Mutating an antibody Fv against a KTSC domain-containing protein

The target was a KTSC domain-containing protein from Betaproteobacteria: MEMRPMNGGNLKAAGYDERTRKLVIELTSGTFEYSGVSPEIWRRLASATSPWSYFRDNVDEEFVAKRVR

The starting Fv, with its heavy (H:) and light (L:) chains each numbered sequentially, was: VH: QVQLVQSGAEVKKPGSSVKVSCKASGYTFTRNEYHWVRQAPGQGLEWIGVIDAFDDKIAYNQKFKGRATITADKSTSTAYMELSSLRSEDTAVYYCARDDYYAAGAFGAIDVWGQGTLVTVSS VL: QIQLTQSPSSLSASVGDRVTITCSASSSSNSFYWYQQKPGKAPKAWIYKASNLASGVPSRFSGSGSGTDYTLTISSLQPEDFATYYCQQKKKSTVTFGGGTKVEIK

A model of the two together, with the target as the first chain:
Amino acid sequence: MEMRPMNGGNLKAAGYDERTRKLVIELTSGTFEYSGVSPEIWRRLASATSPWSYFRDNVDEEFVAKRVR
Amino acid sequence: QVQLVQSGAEVKKPGSSVKVSCKASGYTFTRNEYHWVRQAPGQGLEWIGVIDAFDDKIAYNQKFKGRATITADKSTSTAYMELSSLRSEDTAVYYCARDDYYAAGAFGAIDVWGQGTLVTVSS
Amino acid sequence: QIQLTQSPSSLSASVGDRVTITCSASSSSNSFYWYQQKPGKAPKAWIYKASNLASGVPSRFSGSGSGTDYTLTISSLQPEDFATYYCQQKKKSTVTFGGGTKVEIK
């Protein structure tokens, strides 16, 4: 999975695999995997003007996190 | 060492305003969200609103929109909540509380609460 | 607008009893929490993200659920568990608390 830097504060990096619909979020506190994430959510996260706010509202609230690191 | 210290109790008349302060210490103020929650005597918890001290975004409970004003002063590490047009039903303990969404996989919990500020509205 | 229906509003139970508190949300969000409040004190964060116990919370407490339906269970009630418990959900930066469940020791 290719990780995309999210520099500018709240997220370190994120990556998405459309085939598995898994979104991986790298935070200062660890790395978390979210399953069942649509490609549209990834596209909006990747282009958001506030990726942290988008993540909180549309990923963390809507999907179950699994700590992977 | 991490704490939120609120301003003291207030007695107010109907129609006036109150501004409650909440001073943070023992951590970096701008990495948190600060919530305001009130509790009337014998009643449950009621959320008023939140300010994100990182980007100054504010959200209000619709019930309080137009009467509540939430602000933060980064230079003094202090959050404020002002409630206007006070009524007797606004008598409550007002809490400020920290949402440490960024630390240690805390998962965005409201984890540190101030001691509460009793506001009594009576004629 | 999110509504949380917490049941029961109060209960009386004996030391050693199993206690179950439920919370139903009008809208789905996995940002879901439980708080304990004792009289005259501020609430304490108790259970994070439905099932993760806060530091210092005894293992007799457990939480479960996802989406709209959540449960807090005390497997063997102790005298120090006398308190009011609140559920809380976050969605789109908006926070809602349940009405609370007062747990009284018989």

All structures and binding outcomes here were predicted by modeling, not measured.

1. The first design mutated L:lysine 49 to aspartate in CDR-L2. The starting Fv had no reliable placement on the target, so the lysine's contacts were unknown. The variant was a worse predicted binder than the start, which remained the template, meaning the best design so far. Its placement was also uncertain, leaving the cost of the charge reversal unexplained.

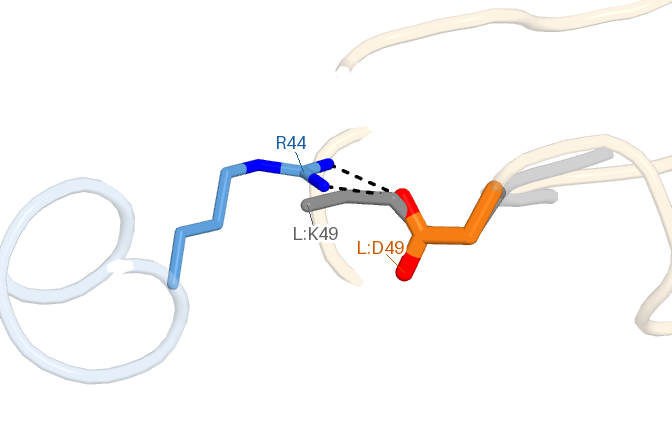
L:lysine 49 to aspartate, with the old binder laid onto the new pose, the old side chain gray, the new one orange and target Arg44 blue. Here and below, any dashes link polar atoms that lie close in one sampled model; the description keeps to bonds found in a majority of the models.

2. Next came L:serine 31 to arginine in CDR-L1, again with no known contacts for the old residue. Adding this mutation was expected to weaken binding. The Fv still had no dependable pose from which to infer a reason.

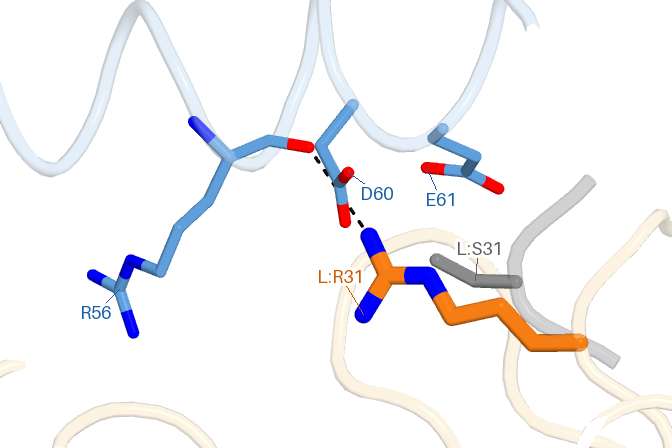
L:serine 31 to arginine, with target Arg56, Asp60 and Glu61.

3. In CDR-H3, H:tyrosine 101, whose partners were likewise unknown, was mutated to tryptophan. Relative to the template, this strengthened the predicted interaction, and the design became the new template. H:Trp101 lay against target Trp52, Phe55, Arg56 and Asp60, while its backbone hydrogen-bonded to target Ser29. The larger indole ring probably covered this helical surface well enough to anchor the Fv.

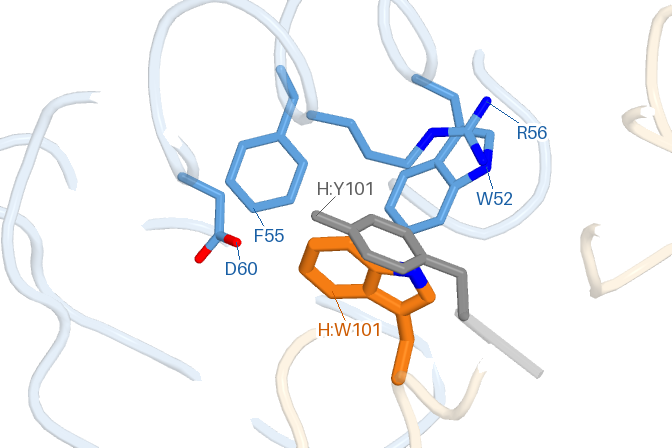
H:tyrosine 101 to tryptophan, with target Trp52, Phe55, Arg56 and Asp60.

4. Mutating H:tryptophan 101 to valine replaced the ring that spanned that patch. The variant was modeled as a worse binder than the template. Valine reached only target Trp52, and H:Arg31 lost its hydrogen bond to target Thr28. Hydrophobicity alone seemed insufficient without a broad ring.

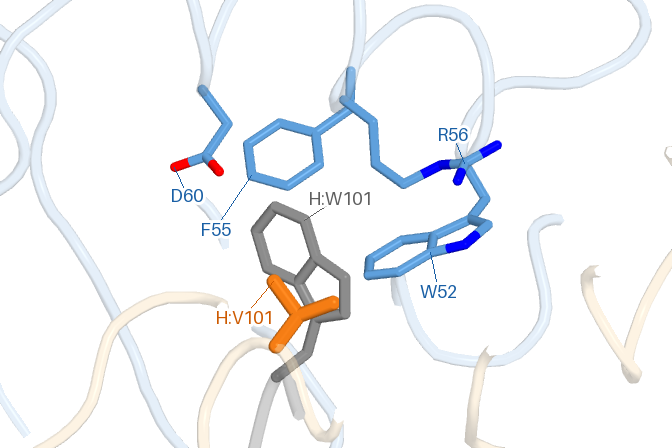
H:tryptophan 101 to valine, with target Trp52, Phe55, Arg56 and Asp60.

5. In CDR-L1, L:serine 29, which grazed target Glu61, was mutated to asparagine. The change was predicted to make binding weaker. Asparagine rested more fully against Glu61, but hydrogen bonds disappeared between H:Arg31 and target Thr28 and between L:Lys92 and the backbone of target Asp57. Those losses may have outweighed the local gain.

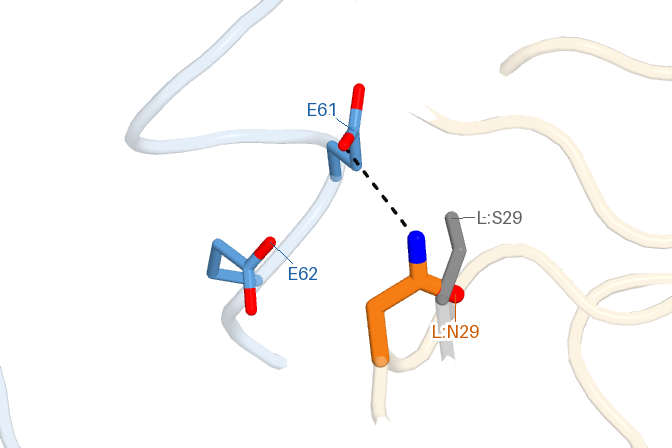
L:serine 29 to asparagine, with target Glu61 and Glu62.

6. This design mutated L:serine 31 to methionine, where the template's serine lightly brushed target Asp60 and Glu61. The computed interaction became far weaker, and the Fv could no longer be placed reliably. No contacts were available to explain this, although the setbacks with both arginine and methionine suggested little room for a long side chain.

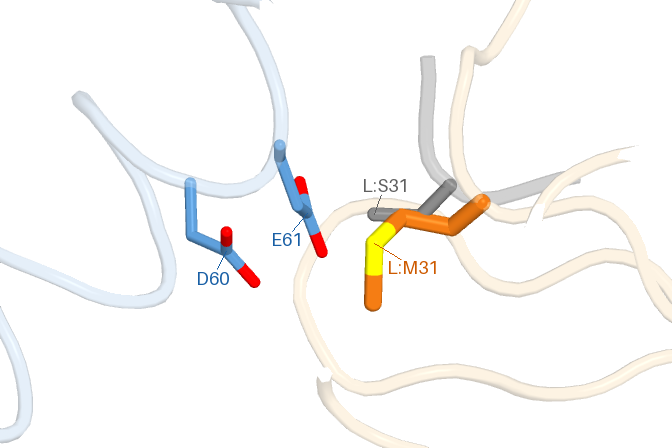
L:serine 31 to methionine, with target Asp60 and Glu61.

7. In CDR-H3, H:tyrosine 102 was mutated to threonine. The tyrosine had made only glancing contact with target Asn10, Thr28 and Ser29. The variant was a better predicted binder and took over as the template. Threonine merely skimmed Ser29, and H:Arg31 lost its hydrogen bond to Thr28. However, L:Lys90 gained salt bridges with target Asp57 and Glu61 and escaped a close approach to the like charge of target Arg56. Removing an underused ring perhaps let the Fv settle into better charge pairing.

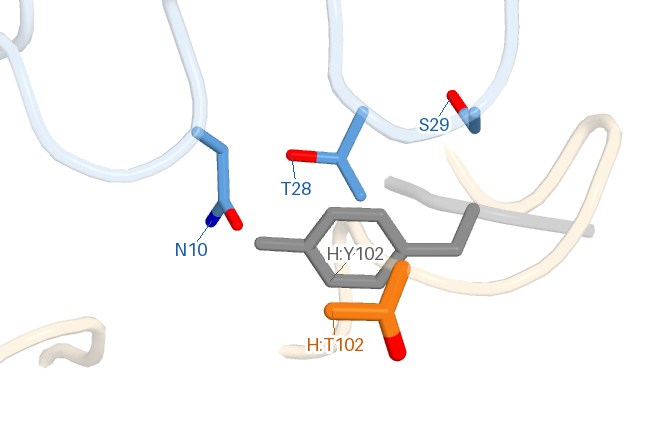
H:tyrosine 102 to threonine, with target Asn10, Thr28 and Ser29.

8. In CDR-H2, H:aspartate 52, which formed a salt bridge with target Arg56, was mutated to serine. Adding this mutation was expected to loosen binding. Serine found no lasting partner on the target, so the likely cost was giving up an interaction with nothing in exchange.

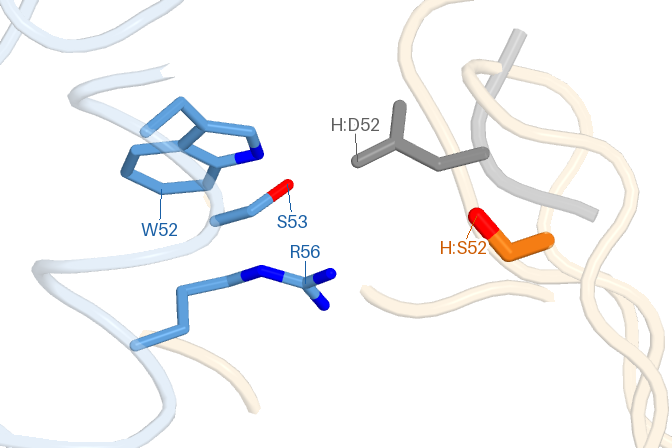
H:aspartate 52 to serine, with target Trp52, Ser53 and Arg56.

9. In CDR-H1, H:arginine 31, whose backbone hydrogen-bonded to target Asn10, was mutated to isoleucine. The modeled interaction was about as strong as before, and the template stayed. Isoleucine sat against target Gly9 and made a backbone hydrogen bond to target Trp52, while H:Asp52 gained a hydrogen bond to target Ser53. The old and new contacts apparently balanced out.

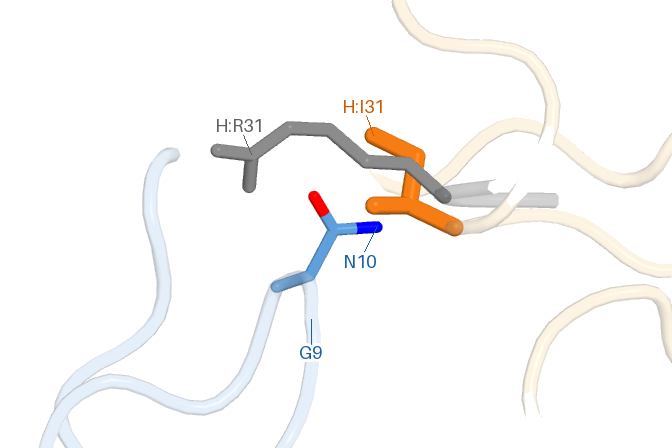
H:arginine 31 to isoleucine, with target Gly9 and Asn10.

10. The next mutation was H:phenylalanine 107 to glutamine in CDR-H3, where the ring had covered target Leu27, Phe32 and Ala65. The variant was predicted to bind about as well as the template and was not kept. Glutamine retained only Phe32, and L:Lys49 lost its hydrogen bond to the backbone of target Asp60. H:Trp101 now reached Leu27, which may have compensated.

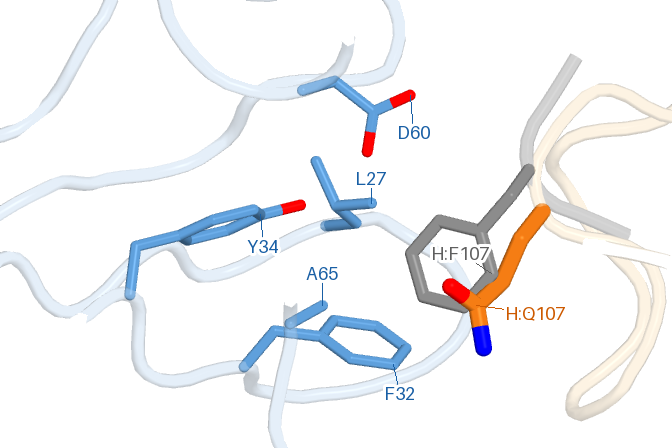
H:phenylalanine 107 to glutamine, with target Leu27, Phe32, Tyr34, Asp60 and Ala65.

11. In CDR-L3, L:threonine 94, which had no persistent target contact, was mutated to valine. This made essentially no difference to predicted binding, so the template stood. The similarly sized valine also stayed clear of the target, probably explaining the tolerance, though L:Lys49 again lost its hydrogen bond to the backbone of target Asp60.

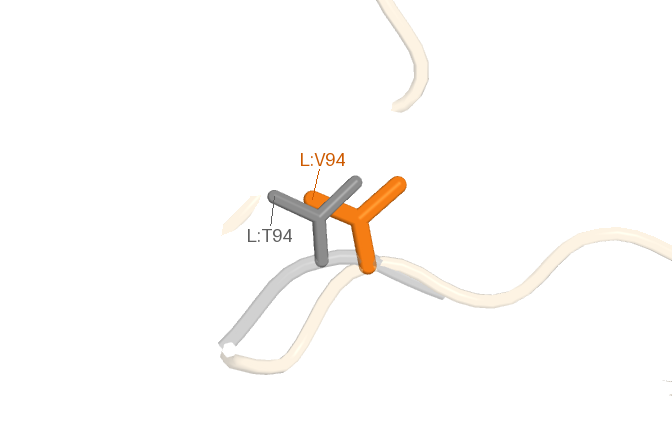
L:threonine 94 to valine, with no target residue near enough to draw.

12. In CDR-H1, H:glutamate 33 was mutated to tryptophan. The glutamate had lain along target Arg56 and formed a salt bridge with it. Relative to the template, the computed interaction weakened. Tryptophan contacted target Trp52, Ser53 and Arg56, and H:Trp101 reached target Leu27, but the added packing apparently could not replace the charge pair.

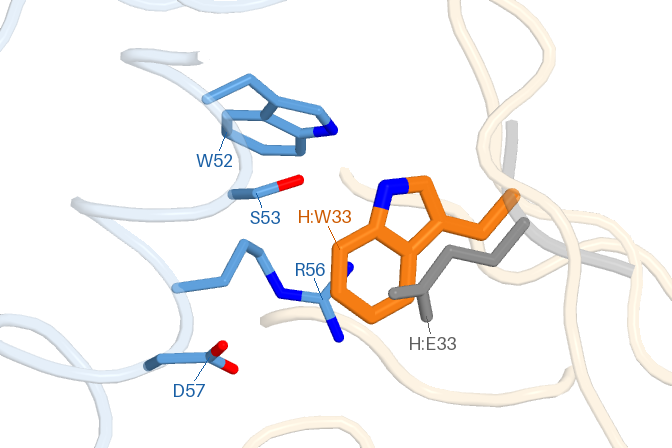
H:glutamate 33 to tryptophan, with target Trp52, Ser53, Arg56 and Asp57.

13. Mutating H:glutamate 33 to aspartate shortened the same partner of target Arg56. This variant was modeled as roughly the template's equal and was not carried forward. Aspartate lost the packing but preserved the salt bridge, suggesting that negative charge mattered more here than length.

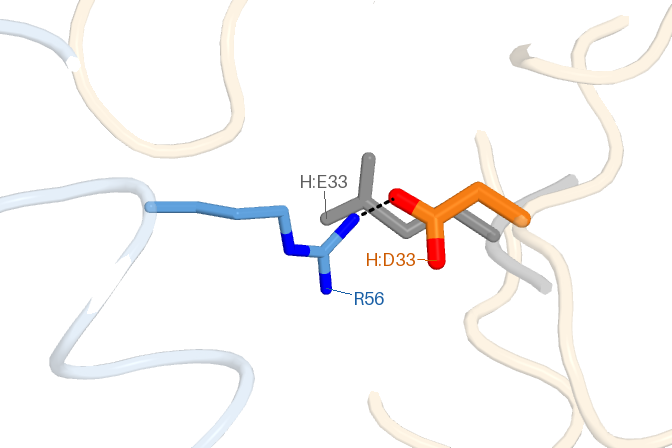
H:glutamate 33 to aspartate, with target Arg56.

14. Mutating H:phenylalanine 107 to glycine removed the side chain resting on target Leu27, Phe32 and Ala65. The mutation was predicted to weaken binding. Glycine made a backbone hydrogen bond to target Asp60, but L:Asn30 came away from target Glu61, and L:Lys90 lost its salt bridges with target Asp57 and Glu61. Unlike glutamine, glycine left nothing against Phe32, and its flexibility may have unsettled the neighboring light chain.

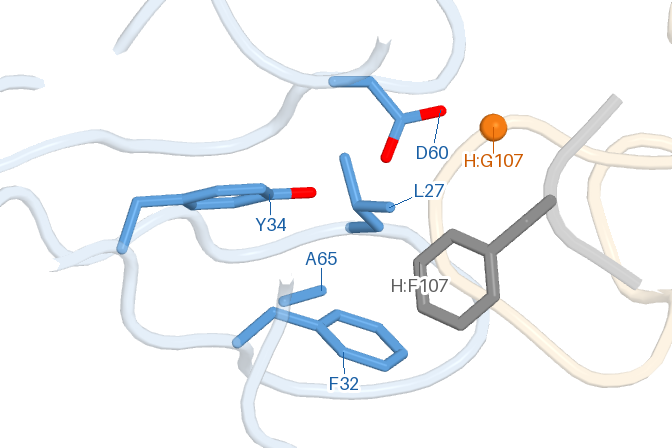
H:phenylalanine 107 to glycine, with target Leu27, Phe32, Tyr34, Asp60 and Ala65.

15. In CDR-H2, H:aspartate 52, still paired with target Arg56, was mutated to tyrosine. The predicted interaction became far stronger, making this design the template. Tyrosine nestled against target Gly8 and Trp52 and hydrogen-bonded to the backbones of target Gly8 and Asn10. H:Glu33 gained a hydrogen bond to target Trp52, H:Lys57 met target Ser53 and H:Trp101 reached target Leu27, while H:Arg31 lost its backbone bond to Asn10. By bridging a target loop and helix, tyrosine seemed to more than repay the lost salt bridge, especially as H:Glu33 still paired with Arg56.

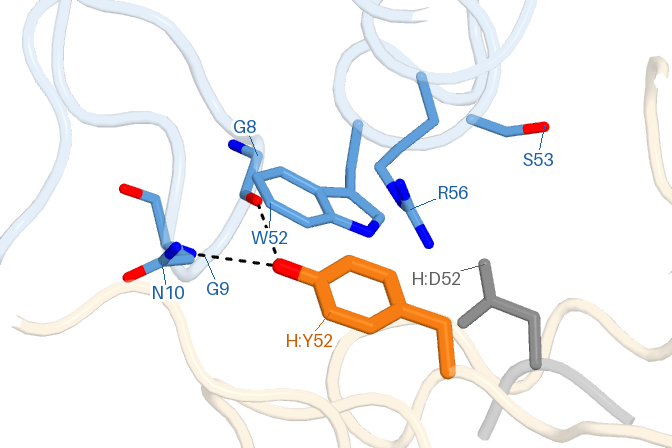
H:aspartate 52 to tyrosine, with target Gly8, Gly9, Asn10, Trp52, Ser53 and Arg56.

The best design combined H:tyrosine 101 to tryptophan, H:tyrosine 102 to threonine and H:aspartate 52 to tyrosine. It had a confidently modeled interface and was predicted to bind far better than the start.

Its sequence was: VH: QVQLVQSGAEVKKPGSSVKVSCKASGYTFTRNEYHWVRQAPGQGLEWIGVIYAFDDKIAYNQKFKGRATITADKSTSTAYMELSSLRSEDTAVYYCARDDWTAAGAFGAIDVWGQGTLVTVSS VL: QIQLTQSPSSLSASVGDRVTITCSASSSSNSFYWYQQKPGKAPKAWIYKASNLASGVPSRFSGSGSGTDYTLTISSLQPEDFATYYCQQKKKSTVTFGGGTKVEIK

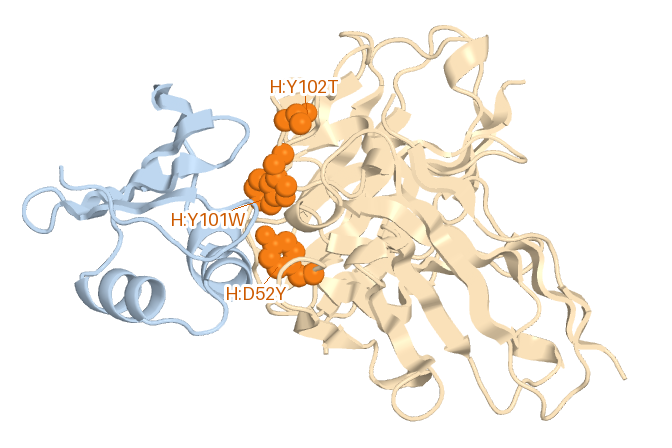
The final complex, with the target pale blue, the binder pale orange and the side chains that differ from the start as orange spheres.

For this target, the predictions favored aromatic anchors around its Trp52: tryptophan at H:101 to cover the helical patch, and tyrosine at H:52 to combine packing with hydrogen bonds to the nearby loop. They also favored either acid at H:33 for target Arg56, a compact threonine at H:102, and a side chain at H:107 able to reach target Phe32. On the light chain, L:Lys49, L:Lys90 and L:Lys91 complemented the target's acidic Asp57, Asp60, Glu61 and Glu62, with hydrogen bonds from L:Asn30 and L:Lys92, although most of these positions were never varied. The predictions disfavored valine at H:101, serine at H:52, tryptophan at H:33, glycine at H:107, aspartate at L:49, and the larger replacements tried for L:Ser29 and L:Ser31.